Mutating a nanobody against a Cyanophyceae putative nucleotidyltransferase

The starting design is a 123-residue nanobody modelled against a putative nucleotidyltransferase from Cyanophyceae, which it touches with all three CDR loops. Every structure and binding effect described here is inferred by computation, not measured.

Target sequence: MIQSISSAQLASYRAHGQKREQERREYQLLRQQKGWFVARQSAQILKQEFRAKRVKLFGSMLYLKRIHRESDLDIAVEGLIDCQYFQAVTRLLDLSDLSVDLVQVEHINTKLLTIINQEGVDL

Starting nanobody: QVQLQESGGGLVQAGGSLRLTCALSERLPSGFSPGWFRQPPGKEREFVASLSLRRGSTHYTDSVKGRFTISRDNAENTLYLQMNSLKTEDTAVYYCAARGGRYTEDPSLYKYWGQGTQVTVSS

Predicted complex (target, then binder):
């Protein structure tokens, strides 16, 4: 019985797969580092310029393996006045090319709030 | 602050078409996601469509794919929903909405809402 794939072909497939996985991991690490840096800048702005009480990072940026090139920066804020929301989001979007998803904890459903409280990281 | 106003609703026979218009009082930054929701009689508000301003991508609920098209006109600060091949199940009050960040199907995460326009599809 003749196999259709040689040992050399199998080794080549494994090497190609290992290289692609390494490149994906390196991208995820770099994006996570950028995400955390921008998140800390965002929290500083929200607290100092917009008088927010608390700011948390949540979502995919917390978990390396969830990070993809379309992953957004998910920020939860407590104490942002409603009339300042538009200005706050615009200000945060000027910090980087990352998309920012700003959530006011006072205006979300209980399910999402519980997730943010359990998994979110204070900034 | 941005204000949204829908127009273009009305009575139409099944199989017909309507184009809904949403006038925005201000240009939305590219990090925002405008969209459309609807509230059928006796039901909760449900997601219809959104447009990612950052990516230019569109998202639709399954029941309207291939029949509805969301688009915008930056020069007029206007969002559109072209509704073709209308069905009686499309009868609802249609709302335009916007949020800072990526699209979501969760209406509690949208900050800005219009007052709604009635669409009635007769058999």
């Amino acid at each position: 019985m003749i196999q259709s794939i040689s040992s050399a072909q199998l080794a080549s497939y494994r090497a190609h797969g290992q290289k692609r996985e390494q490149e994906r991991r390196e991208y995820q690490l770099l994006r996570q580092q950028k995400g955390w840096f921008v998140a800390r800048q965002s929290a500083q702005i929200l607290k100092q310029e917009f008088r927010a009480k608390r700011v948390k990072l949540f979502g995919s940026m917390l978990y390396l393996k969830r990070i993809h090139r379309e992953s957004d920066l998910d920020i939860a804020v407590e104490g942002l006045i409603d009339c300042q929301y538009f200005q706050a989001v615009t200000r945060l979007l000027d910090l980087s090319d990352l998309s920012v998803d700003l959530v006011q904890v006072e205006h979300i459903n209980t399910k999402l709030l519980t997730i943010i409280n359990q998994e979110g990281v204070d900034l | 602050q941005v204000q949204l106003q829908e127009s273009g609703g009305g009575l139409v026979q099944a199989g017909g078409s309507l184009r809904l218009t949403c006038a925005l009082s201000e240009r939305l930054p590219s990090g925002f996601s405008p969209g459309w929701f609807r509230q059928p009689p006796g039901k909760e508000r449900e997601f219809v469509a959104s447009l990612s301003l950052r990516r230019g991508s569109t998202h639709y609920t399954d029941s309207v794919k291939g029949r509805f098209t969301i688009s915008r006109d930056n020069a007029e600060n206007t969002l559109y929903l072209q509704m073709n091949s209308l069905k009686t199940e499309d009868t609802a009050v249609y709302y335009c909405a916007a949020r800072g960040g990526r699209y979501t199907e969760d209406p509690s995460l949208y900050k800005y809402w219009g007052q709604g326009t009635q669409v009635t599809v007769s058999s």

Numbering runs sequentially along each chain, not by an antibody scheme. The binder's Val2, Pro29, Phe32 and Tyr112 gather around Phe86 on a target helix. In CDR3, Arg99 and Arg102 meet target aspartates, while Asp106 and Leu109 lie by the target's Asn109 and Ile108. CDR2 reaches target loops through Arg54 and Arg55. Each design is compared with the parent sequence, meaning the best one so far.

R54S changes a CDR2 arginine that touches target Ser99 and hydrogen-bonds to the Asp97 backbone. K111L changes a CDR3 lysine that lies against target Tyr85 and pairs with Asp82. Is the combination beneficial, detrimental or neutral? Detrimental, by prediction. No reliable pose emerges. Losing polar contacts may be the cause, but neither mutation can be singled out.

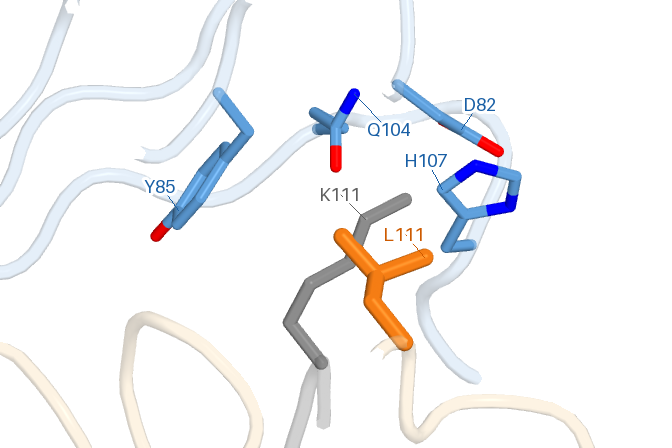
K111L beside target Asp82, Tyr85, Gln104 and His107, with the old side chain gray, the new one orange and target residues blue. Here and below, any dashes link polar atoms that lie close in one sampled model; a bond that most other predictions lack is treated as absent in the text.

F32L replaces a CDR1 ring resting on target Phe86 and Val89, and S108T alters a CDR3 serine that grazes target His107, Ile108 and Asn109. Does this tend to improve or spoil binding? It is predicted to spoil it badly, and the binder's placement becomes uncertain. Leucine may cover the helix less well, or threonine's branch may crowd the loop.

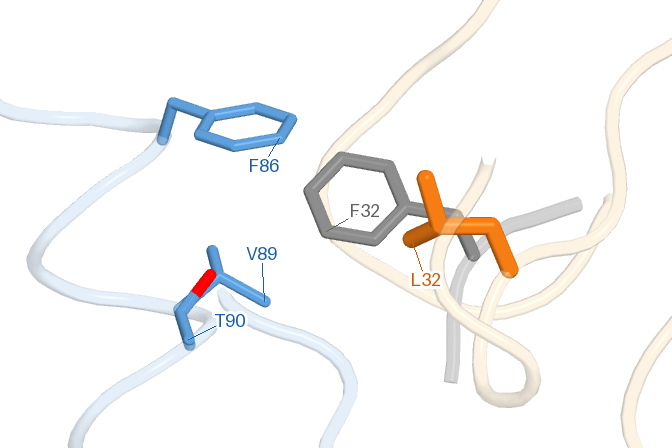
F32L laid onto the parent's pose, with target Phe86, Val89 and Thr90.

Y103N changes a CDR3 tyrosine that has no consistent target contact. Is this design better, worse or the same as the parent sequence? Better, as computed, so Y103N is carried forward. The asparagine has no lasting contact either, leaving the gain unexplained.

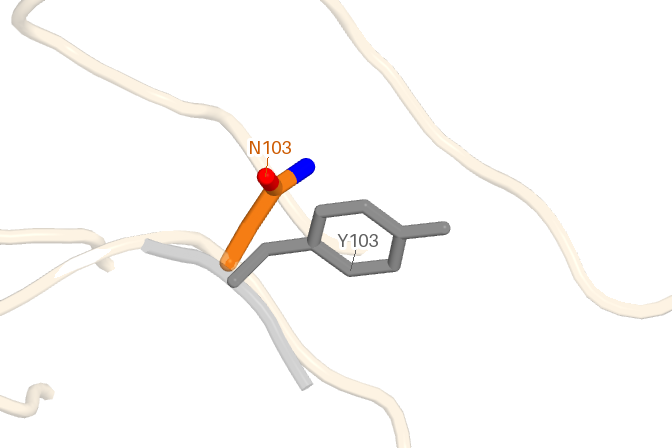
Y103N, with no target residue near enough to draw.

R99H removes a CDR3 arginine paired with target Asp101, and R102K swaps one that forms salt bridges with target Asp72, Asp74 and Asp101. Would this design be preferred over the parent sequence? No, the parent is predicted to bind far better. The variant finds no convincing pose. Histidine is short and mostly uncharged, and lysine lacks arginine's broad hydrogen-bonding head, so either could suit this acidic patch poorly.

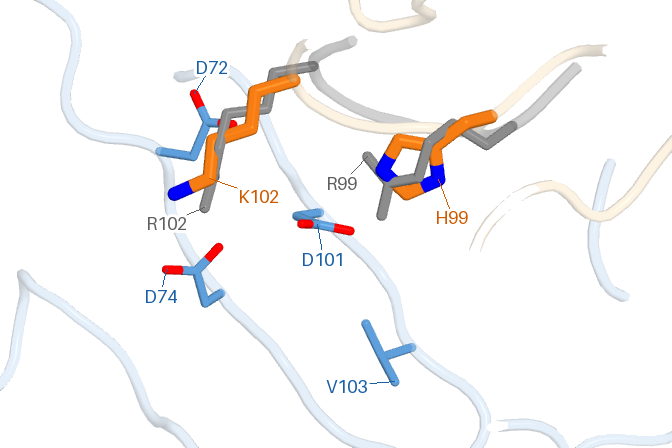
R102K and R99H with target Asp72, Asp74, Asp101 and Val103.

F32V takes away the ring on target Phe86 and Val89, while R99H again replaces a partner of target Asp101. Is this likely to strengthen binding? No, it probably weakens it greatly. There is no dependable pose to inspect, though the pair plausibly disturbs both a hydrophobic contact and a salt bridge.

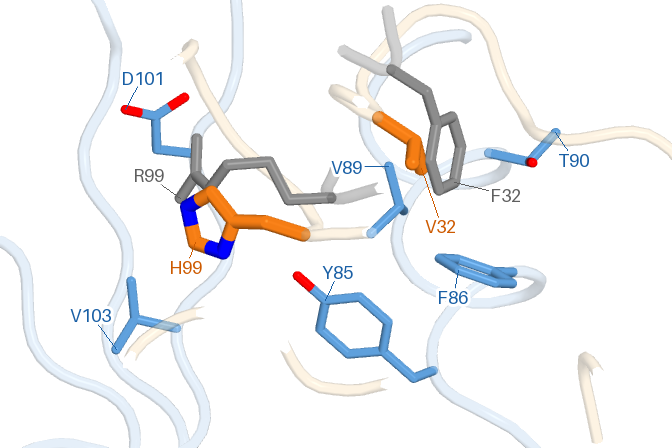
F32V and R99H with target Tyr85, Phe86, Val89 and Asp101.

L28F enlarges a CDR1 leucine that only brushes target Phe86. K111V replaces the lysine that touches target Tyr85, pairs with Asp82 and, in this parent, hydrogen-bonds to Gln104. Which label fits: beneficial, detrimental or neutral? Strongly beneficial in the prediction, and both mutations are kept. Binder Phe28 settles against target Phe86, and binder Val111 still touches target Asp82 and Tyr85 without the polar bonds.

Elsewhere, binder Glu26 reaches target Phe86, and binder Gly100 gains a backbone-to-backbone hydrogen bond with target Leu102. Binder Ser108 moves its hydrogen bond to the backbone of target Asn109, while binder Arg55 stops leaning on target Glu70. Fuller burial of the target's Phe86 may explain the gain, though neither mutation is tested alone.

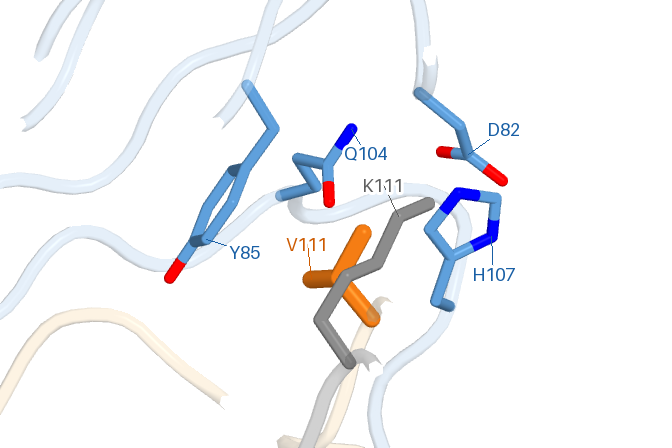
K111V with target Asp82, Tyr85, Gln104 and His107.

In CDR3, T104S trims a threonine with no regular target contact, and L109I reshapes a leucine lying on target Val103, Ile108 and Leu112. Does the pair tend to improve or spoil binding? It is expected to improve it, and both join the parent sequence. Binder Ser104 still makes no steady contact, Ile109 rests on target Val103 and Ile108, and binder Ser108 now presses against target Asn109. Isoleucine's branching may seat the loop more snugly.

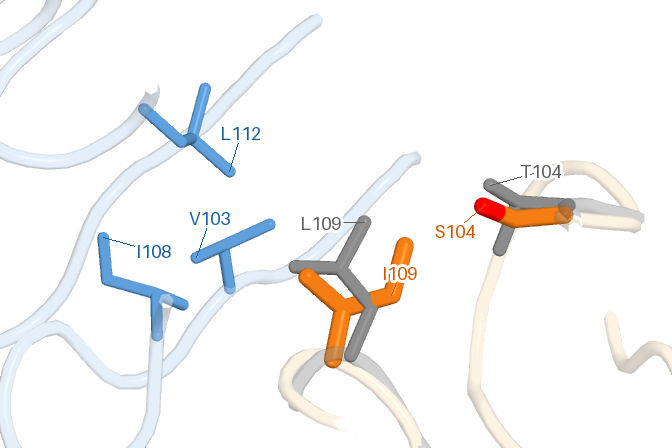
L109I and T104S with target Val103, Ile108 and Leu112.

R99A cuts back the arginine paired with target Asp101. S108L replaces the serine that touches target Ile108 and Asn109 and hydrogen-bonds to the latter's backbone. Is the design better, worse or the same? Far worse, by prediction, with no trustworthy pose. Neither new side chain can make its predecessor's polar bond, which may account for the drop.

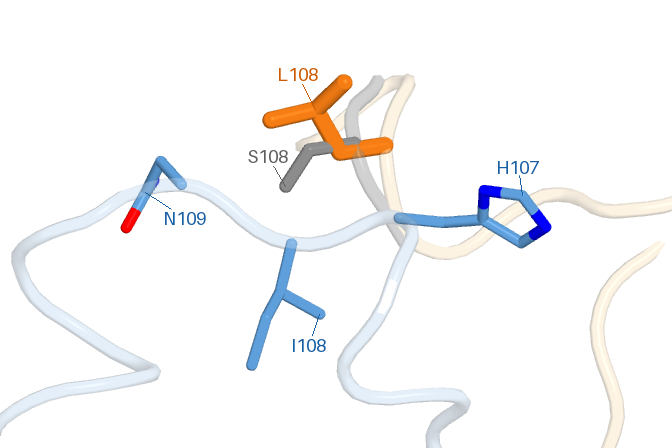
S108L with target His107, Ile108 and Asn109.

P29L changes a CDR1 proline on target Phe86, and V111P changes the valine against target Asp82 and Tyr85. Would this design be preferred for engaging the target? No, the parent sequence is modelled as binding far better. The variant cannot be placed with confidence. Proline restricts the backbone, so removing one and adding another could reshape either loop.

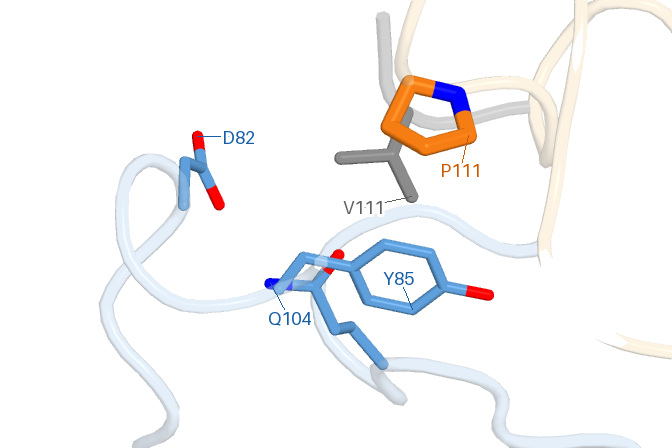
V111P with target Asp82, Tyr85 and Gln104.

I109L restores leucine where isoleucine touches target Val103 and Ile108. Is it likely to strengthen binding? No, it probably weakens it. The leucine holds on to target Val103 but loses Ile108. This single mutation suggests that isoleucine's shape contributes to the earlier gain alongside T104S.

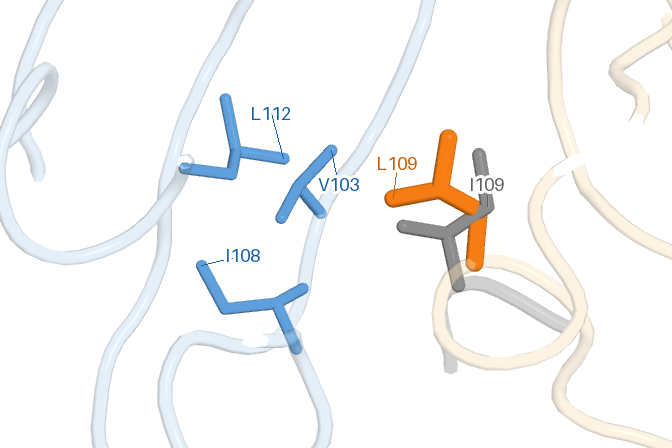
I109L with target Val103, Ile108 and Leu112.

F28V shrinks a ring lying on target Phe86, and R54Y replaces the arginine that now touches and hydrogen-bonds to target Ser99. Beneficial, detrimental or neutral? Severely detrimental, as computed, and no clear pose results. Valine may fall short of the helix, or tyrosine may fit the target loop poorly.

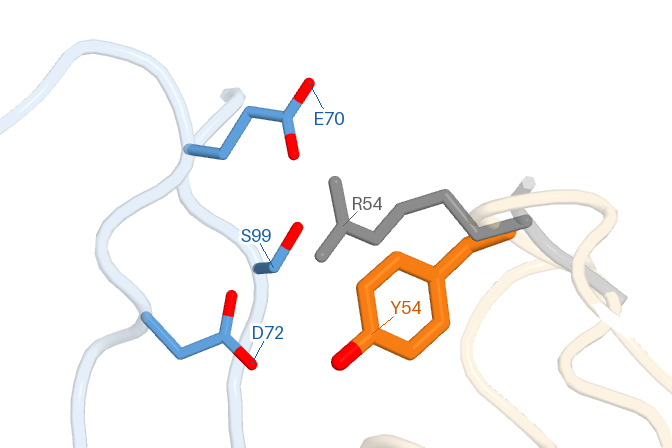
R54Y laid onto the parent's pose, with target Glu70, Asp72 and Ser99.

R99V replaces the arginine paired with target Asp101, and I109V shortens the side chain on target Val103 and Ile108. Do they tend to improve or spoil binding? They are predicted to spoil it greatly. Binder Val99 merely skims target Tyr85, and binder Val109 hardly reaches target Ile108 and Leu112. The salt bridge disappears, as do binder Gly100's bond to target Leu102 and binder Val111's contact with target Asp82. Together the mutations seem to loosen CDR3.

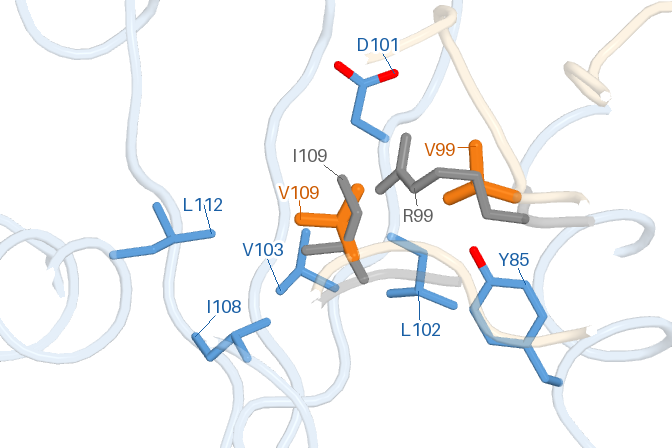
I109V and R99V with target Tyr85, Asp101, Val103, Ile108 and Leu112.

F28I swaps out a ring on target Phe86, and R102L replaces the arginine spanning target Asp72, Asp74 and Asp101. Is this better, worse or the same as the parent sequence? Much worse in the prediction, with no settled pose. Leucine offers the aspartates no opposite charge, a plausible cause, although losing the ring may matter too.

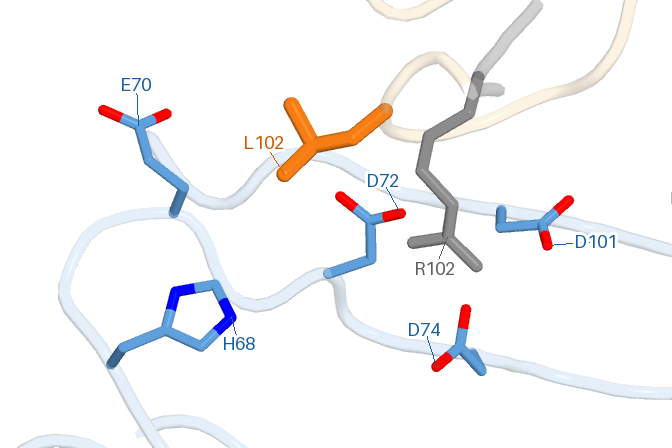
R102L with target His68, Glu70, Asp72, Asp74 and Asp101.

G31Y adds a ring to a CDR1 glycine in faint contact with target Leu93 and Val100. Would this design be preferred? No, the parent is expected to bind far better. The tyrosine lies on target Val89, Thr90 and Leu93 and hydrogen-bonds to Thr90, and binder Arg55 gains a salt bridge to target Asp72. However, binder Glu26 leaves target Phe86, and binder Gly100 loses its bond to target Leu102. The added bulk may gain local contacts at the expense of the wider fit.

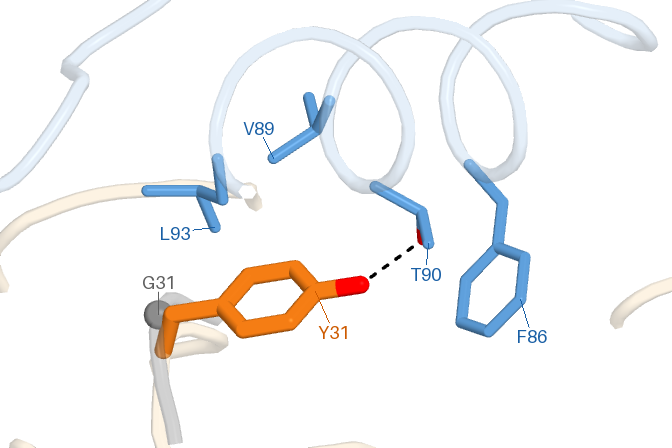
G31Y with target Phe86, Val89, Thr90 and Leu93.

D106Q lengthens and neutralizes a CDR3 aspartate that hydrogen-bonds to target Asn109. Is it likely to strengthen binding? No, predicted binding falls sharply. Glutamine keeps the hydrogen bond, although binder Ser108 no longer presses against target Asn109. That small change does not readily explain so large a loss.

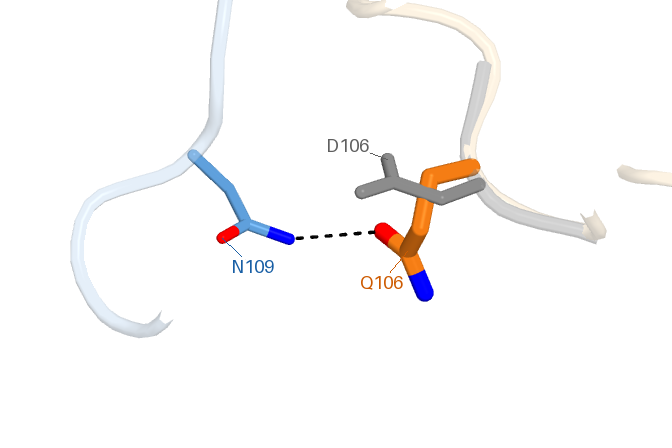
D106Q with target Asn109.

S108E puts glutamate in place of the serine nestled against target Ile108 and Asn109. Is it beneficial, detrimental or neutral? Highly detrimental, by prediction. The hydrogen bond to the target's Asn109 backbone survives, and binder Arg55 gains a salt bridge to target Asp72, but the serine's close packing is lost. A long, charged side chain probably fits this spot poorly.

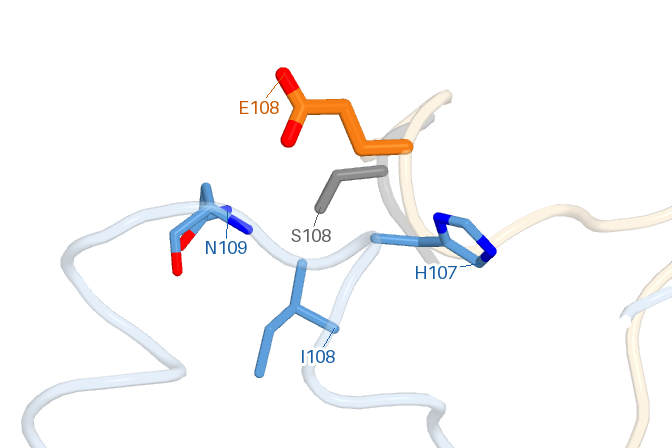
S108E with target His107, Ile108 and Asn109.

G100S alters the CDR3 glycine whose backbone bonds to target Tyr85 and Leu102, and R102K replaces the arginine among the target's aspartates. Does this tend to improve or spoil binding? It is computed to spoil it severely, and the pose shifts. Binder Ser100 hydrogen-bonds to target Tyr85, Asp101 and the Leu102 backbone. Binder Lys102 touches target Glu70 and bonds through its backbone to target Asp72, but makes no salt bridge.

Among other rearrangements, binder Arg99 picks up target Asp72, while binder Arg54 and Asp106 lose their hydrogen bonds. The new contacts apparently cannot make up for those lost.

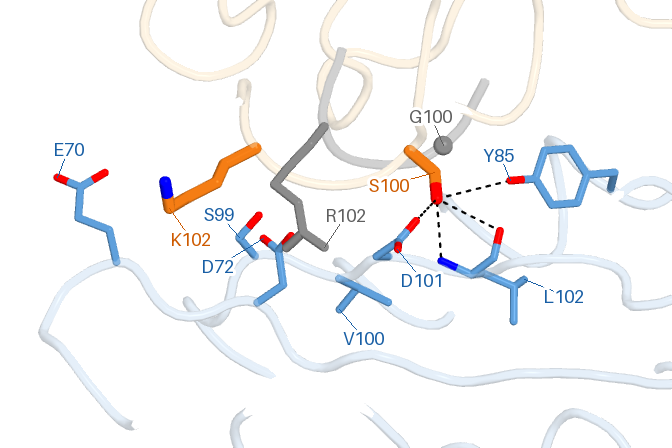
R102K and G100S with target Glu70, Asp72, Tyr85, Asp101 and Leu102.

R54I replaces the CDR2 arginine that rests on and hydrogen-bonds to target Ser99. Is the design better, worse or the same? Worse, as modelled. Isoleucine scarcely reaches that serine and has no hydrogen-bonding side chain, suggesting that length and polarity help here.

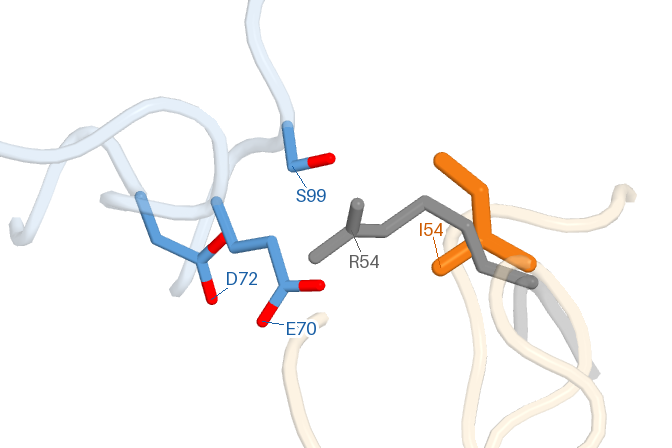
R54I with target Glu70, Asp72 and Ser99.

The best design overall carries L28F, Y103N, T104S, L109I and K111V. Its interface is modelled with confidence, and it is predicted to bind far better than the starting nanobody.

Final sequence: QVQLQESGGGLVQAGGSLRLTCALSERFPSGFSPGWFRQPPGKEREFVASLSLRRGSTHYTDSVKGRFTISRDNAENTLYLQMNSLKTEDTAVYYCAARGGRNSEDPSIYVYWGQGTQVTVSS

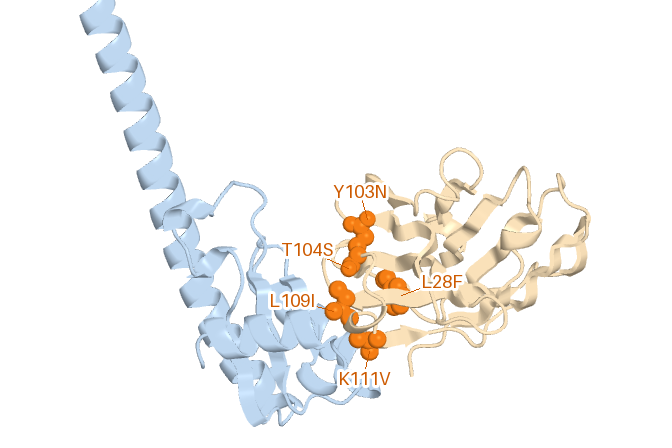
The final complex, with the target pale blue, the binder pale orange and side chains that differ from the start as orange spheres.

The predictions favor a binder that surrounds the target's Phe86 with rings: Phe28, Pro29, Phe32 and Tyr112, supported by Val2 and Glu26. Opposite the target's Asp72, Asp74 and Asp101, they favor arginines at binder positions 99 and 102. Every design replacing either arginine, Phe28, Pro29 or Phe32 fares far worse, though each carries two mutations, so individual contributions remain uncertain.

Single mutations give firmer support for the binder's glycine at 31, arginine at 54, aspartate at 106, small polar serine at 108 and branched hydrophobic isoleucine at 109. Valine serves at binder position 111, at least alongside Phe28, so a salt bridge there appears dispensable. The predictions argue against removing charge opposite the aspartates, adding bulk at binder positions 31 or 108, and disturbing the backbone bond between binder Gly100 and target Leu102, even when a mutation brings new contacts of its own.